Interviewer: The target is a DUF424 family protein from Thermofilum.

Target sequence: MPASNFLVTEGEVSLILRVHREQGYTIVAICDKELLGRTIVQGDLQLHISEEFFAGDEVDAHDVREIAERISTADSVVAFGEKACKALQRIYPSVSEAVVTVGGVPHVQVFRTLIE

Starting binder: SDFEAIIKQLEESVELLQFLAKKFGGSEELERLIKELRKKVRETRKKGRMTPEEAEEMMKILRAIRKEVQKIGSPIAREILSYAAIYILELAKQ

Folding the sequences together gives this model.
Amino acid sequence: MPASNFLVTEGEVSLILRVHREQGYTIVAICDKELLGRTIVQGDLQLHISEEFFAGDEVDAHDVREIAERISTADSVVAFGEKACKALQRIYPSVSEAVVTVGGVPHVQVFRTLIE
Amino acid sequence: SDFEAIIKQLEESVELLQFLAKKFGGSEELERLIKELRKKVRETRKKGRMTPEEAEEMMKILRAIRKEVQKIGSPIAREILSYAAIYILELAKQ
Repeated sequence: MPASNFLVTEGEVSLILRVHREQGYTIVAICDKELLGRTIVQGDLQLHISEEFFAGDEVDAHDVREIAERISTADSVVAFGEKACKALQRIYPSVSEAVVTVGGVPHVQVFRTLIE
Repeated sequence: SDFEAIIKQLEESVELLQFLAKKFGGSEELERLIKELRKKVRETRKKGRMTPEEAEEMMKILRAIRKEVQKIGSPIAREILSYAAIYILELAKQ
């Protein structure tokens, strides 16, 4: 068993993924597991990574097929965290140009019209 | 160029914010503010660069948008619109 597998597997590469369906609009919320419930601070901005919005299924950040399947019908995806944003970049390479940073945390929103 | 990519993302993100505000029951004031923001983004694109004054004008509109979003009664709609507005705010800072 490789040492990297011992130190960084499963628990350190987990994402939390939640699907919202609201009035015919599908939004997928994804964040790094360790970010769930945290408040990010940047100047006067306080951004809460809300359990009400993000709590959901644990998914391996490297399982590109599963993540792609979960977002395949999404109208938009909201992502917070380095691993969440990198997972989206592997599916939608143009995401690399759309990532911003909020209080040191990578963040992106992917829109169906943006990726088409 | 970097500017063209950023301003295109701003335009598209503001269009999405407008769509979401209509869909999730944003006030007429919220919709007016989003329309004003869209106009500012279009004007900035025509100039070919963003001045500090233009960035400050956009930030002022975005702060007003975030206040209007706080008035929405549905918690999930508030979060959807709030995350969308924050994303636009961070794009405008670039």

Every structure and every effect on binding discussed here comes from computation, not experiment.

Is the S13P, E79D variant predicted to bind more strongly or more weakly?

Designer: Neither; about equally, so the starting design remains the template. In the binder's first helix, proline rests against target F111 as serine did. In the fourth helix, the shorter aspartate keeps glutamate's hydrogen bond to target S50 and its contact with F53.

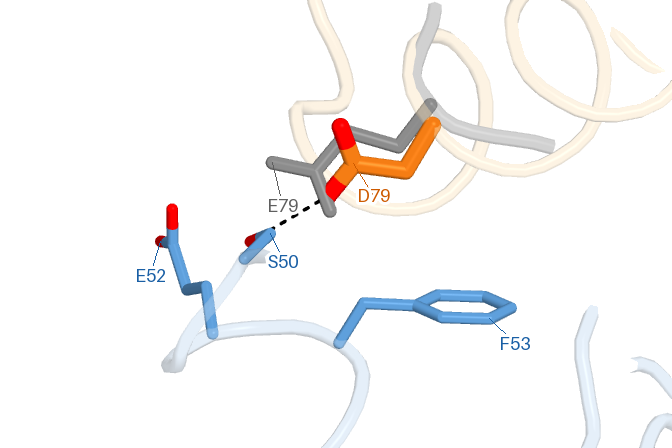
E79D beside target S50, E52 and F53, with the old side chain gray, the new one orange and target residues blue. Here and below, any dashes link polar atoms that lie close in one sampled model; only those that persist from model to model count as bonds in the text.

Interviewer: Do I76E and E79K leave predicted binding intact?

Designer: No, they impair it, and the binder adopts a different pose. I76 lies against target H20, E22 and F53, whereas glutamate finds no lasting partner. K79 forms a salt bridge with target E97, but that apparently cannot make up for the lost nonpolar packing.

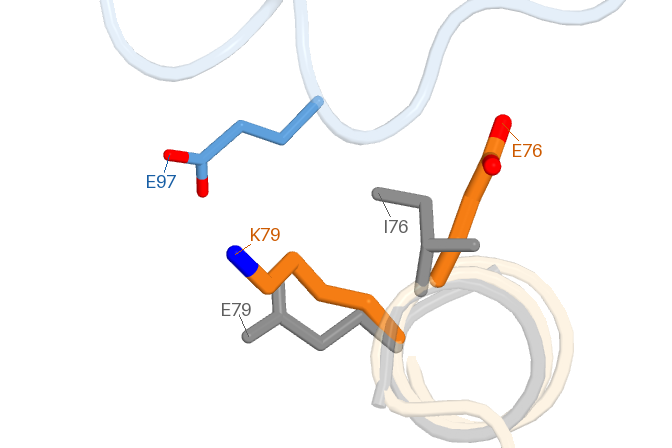
E79K and I76E with target E97, the old binder overlaid on the new pose.

Interviewer: Would E12K with F19Y tighten or loosen the modelled grip?

Designer: Tighten it, and this variant becomes the template. Both changes are in the first helix. Lysine settles against target L114, which glutamate only grazes, while tyrosine keeps phenylalanine's contact with target Y25. Binder S74 also gains a hydrogen bond to target E22. Lysine's longer hydrocarbon stem may suit the leucine, but neither change can be credited alone.

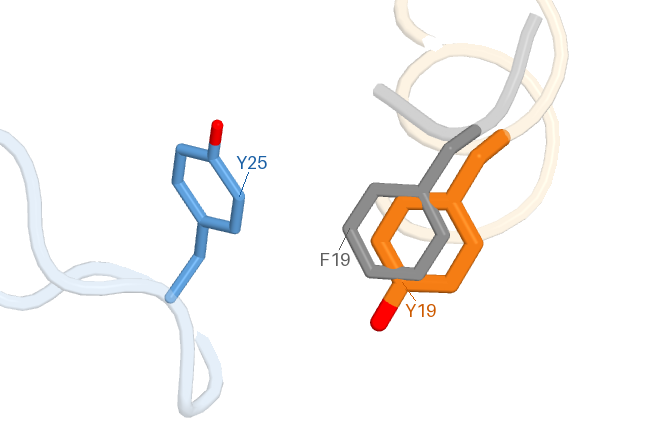
F19Y next to target Y25.

Interviewer: What is the expected outcome of L16Y with L20P?

Designer: Probably unchanged binding, so the template stays. Tyrosine keeps leucine's contacts with target Y25 and F111 and adds a hydrogen bond to the backbone of D75. Proline still meets Y25, but binder K23 loses its bond to the target Q23 backbone. Gains and losses may cancel.

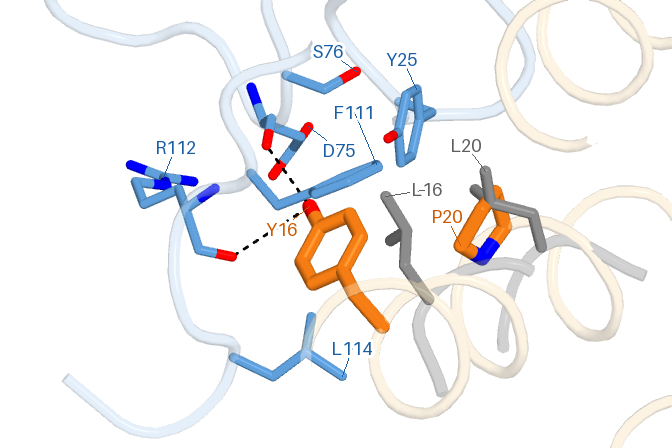
L16Y and L20P with target Y25, D75 and F111.

Interviewer: Stronger or weaker predicted binding for F24V with A84G?

Designer: Much weaker. The binder's F24 ring lies against target E22 and Q23, and the smaller valine loses that contact. The bond from binder S74 to E22 disappears too. Position 84 hardly meets target Q109 either way, though glycine could destabilize the fourth helix, so both changes may contribute.

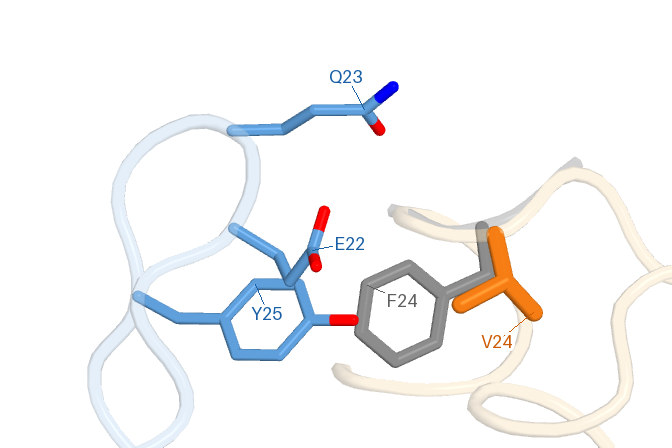
F24V near target E22, Q23 and Y25.

Interviewer: Does modelled binding survive A5F with L91F?

Designer: No, it suffers badly. Phenylalanine at position 5 reaches target S94, E97 and A98, where alanine has no regular contact. But near the end of the fourth helix, F91 loses leucine's hold on target V100. Perhaps the rigid ring fits poorly there.

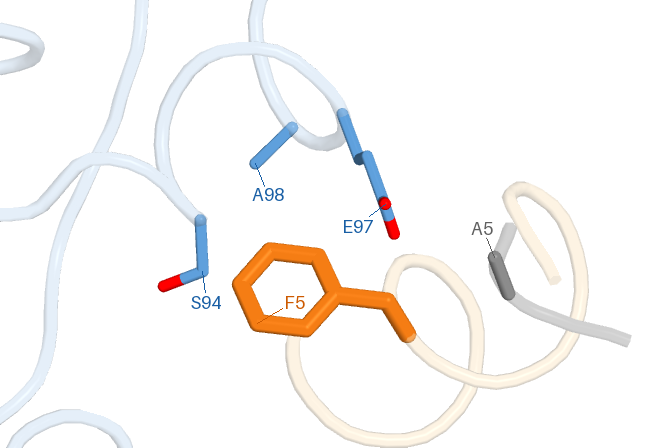
A5F with target S94, E97 and A98.

Interviewer: Would S1M with L16I tighten or loosen the predicted grip?

Designer: Tighten it, and both are carried into the template. Position 1 has no settled target contact before or after, and isoleucine touches target Y25 and F111 just as leucine does. The pose shifts, however: binder A5 and I6 now meet target A98, while Y19 and L20 leave Y25. Isoleucine's branching near the backbone might reseat the helix, but the local contacts don't explain the gain.

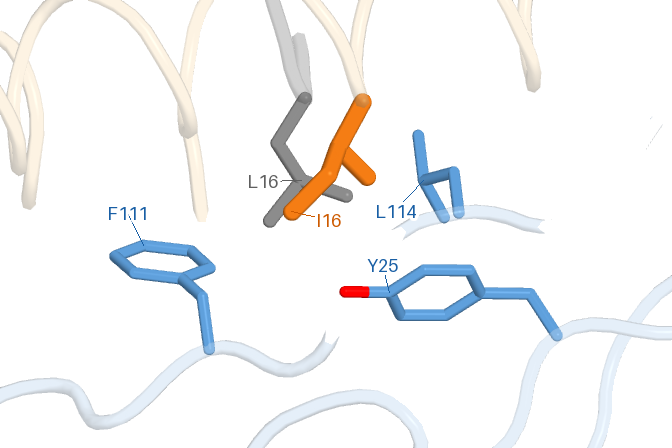
L16I with target Y25, F111 and L114, the old binder overlaid on the new pose.

Interviewer: What should we expect from Y83T with Y87W?

Designer: Probably greatly diminished binding. In this template, binder Y83 covers target V78, F80, H107 and Q109, and Y87 hydrogen-bonds to H107 and Q109. Threonine offers a bond to Q109 but gives up the broad packing. Tryptophan rests on V100 and Q109 without tyrosine's bonds. This strand surface seems to suit the tyrosines' combination of ring and hydroxyl.

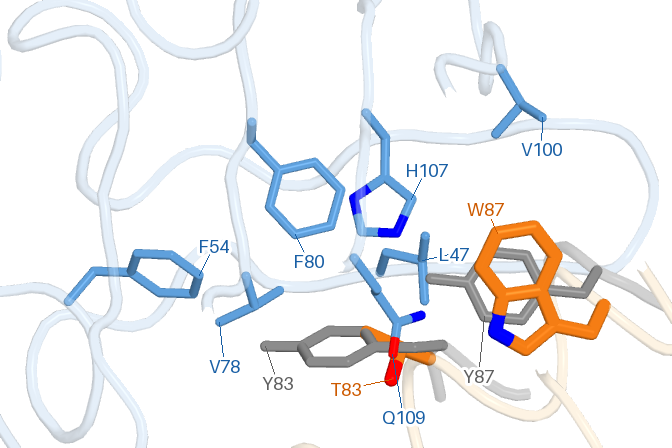
Y83T and Y87W with target V78, F80, V100, H107 and Q109.

Interviewer: Is Y19N with E79F predicted to be stronger or weaker?

Designer: Far weaker. Asparagine loses tyrosine's hydrogen bond to the target Q23 backbone, although binder K23 picks one up. Phenylalanine touches target F53, as glutamate already does, while binder P75 loses contact with that ring. Extra bulk may disturb the neighboring packing, but the two changes aren't separated.

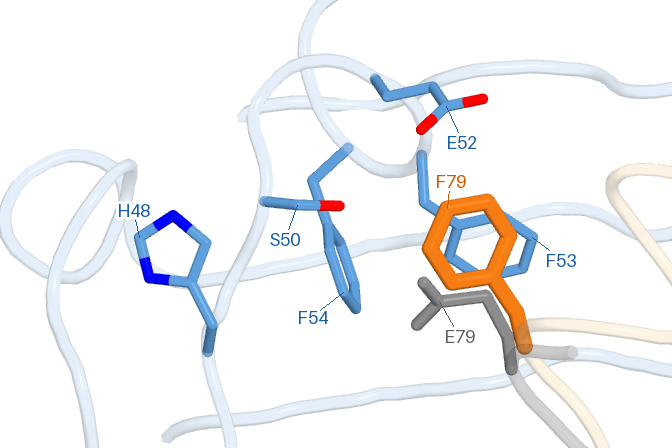
E79F near target S50, F53 and F54.

Interviewer: Do P75N and K93N preserve predicted binding?

Designer: Yes, it is essentially untouched, and the template stands. At the start of the fourth helix, asparagine keeps proline's contact with target F53. Its backbone NH, which proline lacks, allows a hydrogen bond to E22. K93 only brushes target Q42, so little seems lost when asparagine makes no contact.

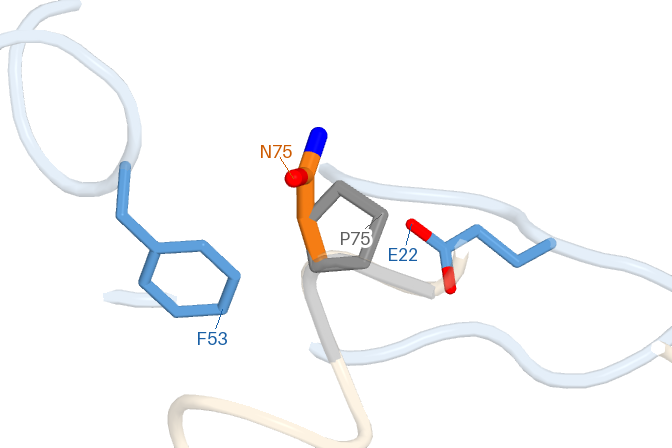
P75N with target E22 and F53.

Interviewer: Would E79L with Y87F tighten or loosen the computed grip?

Designer: Loosen it considerably. Leucine keeps the contact with target F53. Phenylalanine, lacking tyrosine's hydroxyl, loses the bonds to target H107 and Q109 and scarcely touches the surface. Binder S13 loses its bond to Q109 as well. The hydroxyl is a plausible cause, though a nonpolar residue at position 79 also accompanies the setback with E79F.

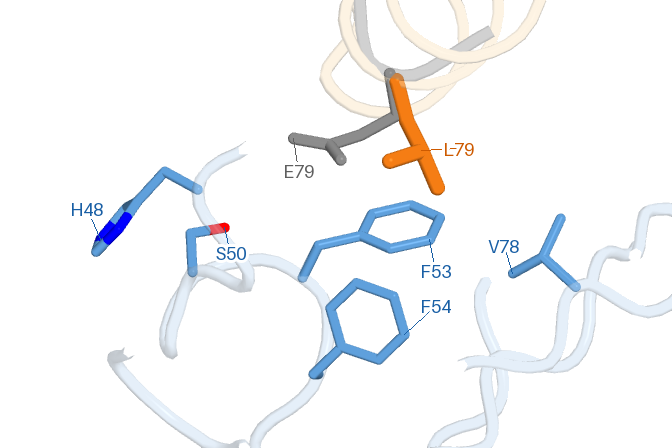
E79L near target S50, F53 and F54.

Interviewer: What outcome is expected for A5F with F24Y?

Designer: Probably unchanged binding, so neither is kept. F5 adds target E97 to alanine's contact with A98. Y24 stays against target Q23 and hydrogen-bonds to E22, so a ring appears to serve where valine doesn't. Tolerance of A5F here points toward L91F in the earlier loss, though the template has since changed.

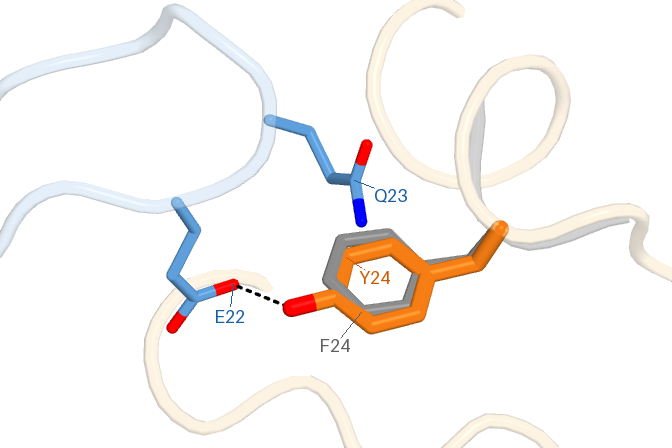
F24Y with target E22 and Q23.

Interviewer: Stronger or weaker, in the model, for D2N with Y19G?

Designer: Neither, and the template stays. Asparagine removes a negative charge close to target E97, which should ease repulsion. Glycine gives up tyrosine's bond to the target Q23 backbone, and binder K23 again steps in. Either the effects offset each other or Y19 is dispensable, which would cast suspicion on E79F in the Y19N variant.

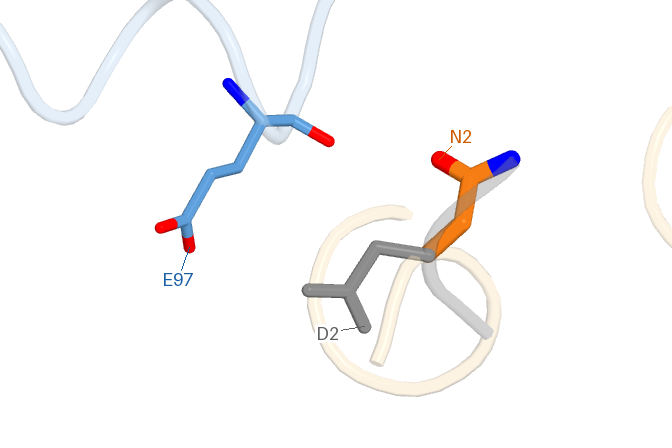
D2N beside target E97.

Interviewer: Do Q9Y and P75Q leave modelled binding intact?

Designer: No, they impair it. Binder Q9 hydrogen-bonds to the target backbone at A98 and Q109. Tyrosine trades this for packing against A98, F111 and L114. Q75 behaves much like the tolerated asparagine, touching target F53 and bonding to E22 through its backbone. I therefore suspect position 9, where an amide can both donate and accept hydrogen bonds.

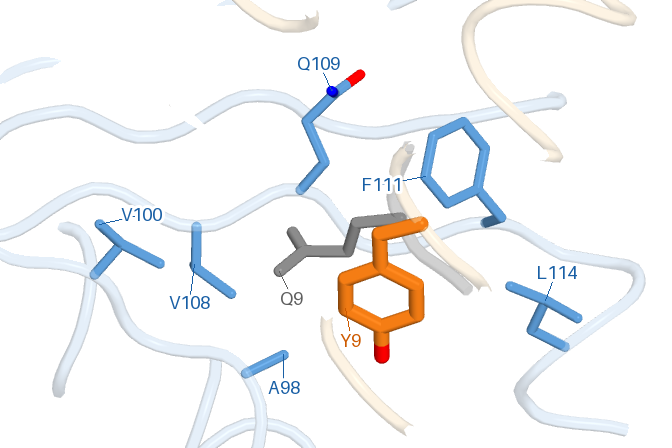
Q9Y with target A98, Q109, F111 and L114.

Interviewer: Would Y19D with Y87N tighten or loosen the predicted hold?

Designer: Loosen it sharply, with a shift in pose. Aspartate loses the bond to the target Q23 backbone. Asparagine touches target Q109 but makes neither of Y87's hydrogen bonds, and binder A5 and I6 leave target A98. Since glycine is tolerated at position 19, Y87N seems the likelier cause, although aspartate's charge could matter.

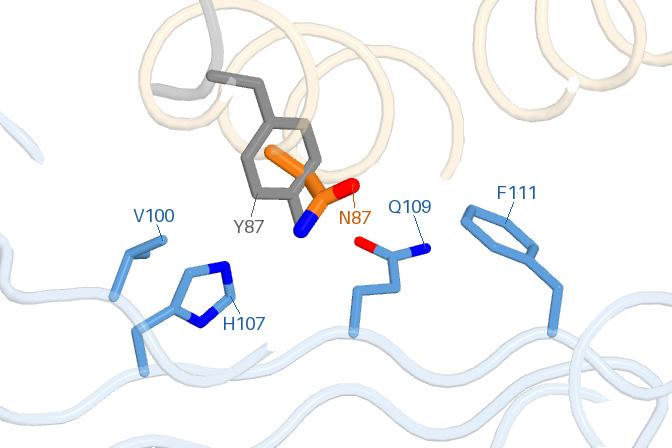
Y87N near target V100, H107 and Q109.

Interviewer: What is the expected result of K12H with P75L?

Designer: Probably similar binding, so we keep the template. Histidine rests on target F111 as lysine does. Leucine retains the contact with target F53, adds E52 and bonds to E22 through its backbone, while binder I76 loses F53. Position 75 seems to accept polar and nonpolar side chains alike.

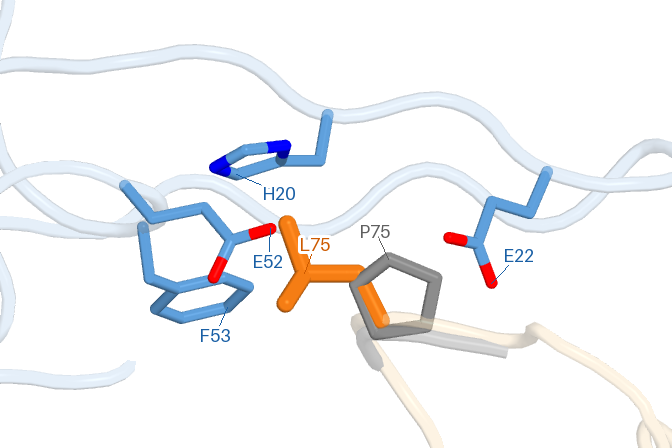
P75L with target E22, E52 and F53.

Interviewer: Is K23A with E90D predicted to bind more strongly or more weakly?

Designer: About the same, and neither carries forward. Alanine still touches target Q23, and aspartate still touches target V100. Both contacts survive shortening, which suggests that the full length of these side chains isn't needed.

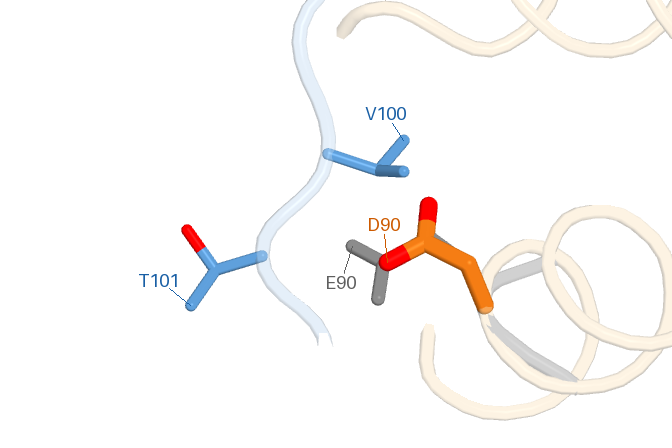
E90D beside target V100 and T101.

Interviewer: Does predicted binding hold up with K12M and K93R?

Designer: No, it weakens. Methionine extends lysine's contact with target F111 to Q109, V110 and L114, and arginine reaches target L45, whereas K93 only skims Q42. Meanwhile, binder A5 and I6 come away from target A98. The new packing may come at the expense of how the first helix sits, but the cause is uncertain.

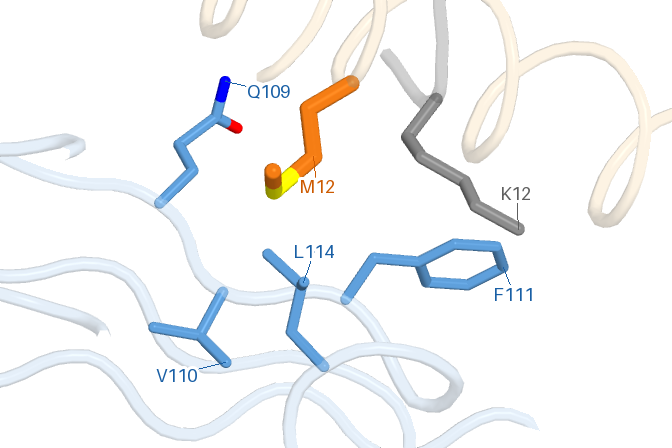
K12M with target Q109, V110, F111 and L114.

Interviewer: Which design comes out best overall?

Designer: The template carrying S1M, E12K, L16I and F19Y. It is predicted to bind far better than the starting design, and its modelled interface is a confident one.

Final binder: MDFEAIIKQLEKSVEILQYLAKKFGGSEELERLIKELRKKVRETRKKGRMTPEEAEEMMKILRAIRKEVQKIGSPIAREILSYAAIYILELAKQ

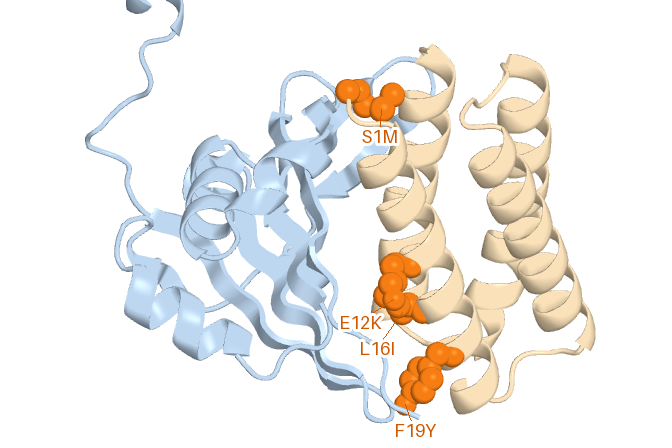
The whole final complex, with the target pale blue, the binder pale orange and side chains that differ from the start as orange spheres.

Interviewer: What does this target want from a binder?

Designer: The predictions favor a fourth helix that combines nonpolar packing with well-placed hydrogen bonds. Binder I76 sits among target H20, E22, Y25, I27 and F53. Y83 lays its ring over target V78 and F80, and I86 fills the neighboring patch around L45, L47 and V102. Position 87 appears to need tyrosine's reach and hydroxyl for target H107 and Q109, since every variant replacing it is predicted to fare far worse. At position 79, only acidic residues appear in variants that hold up.

Along the first helix, they favor glutamine at 9 for the target backbone, lysine or histidine at 12 against target F111, isoleucine at 16 between target Y25 and F111, and an aromatic ring at 24 beside target E22 and Q23. Binder positions 23, 75 and 90 look more forgiving.

They argue against a charge at 76, a small residue at 24 or 83, a large nonpolar one at 79, and phenylalanine at 91. They also caution against trading hydrogen bonds for extra bulk. Because the changes come in pairs, each of these preferences remains an inference.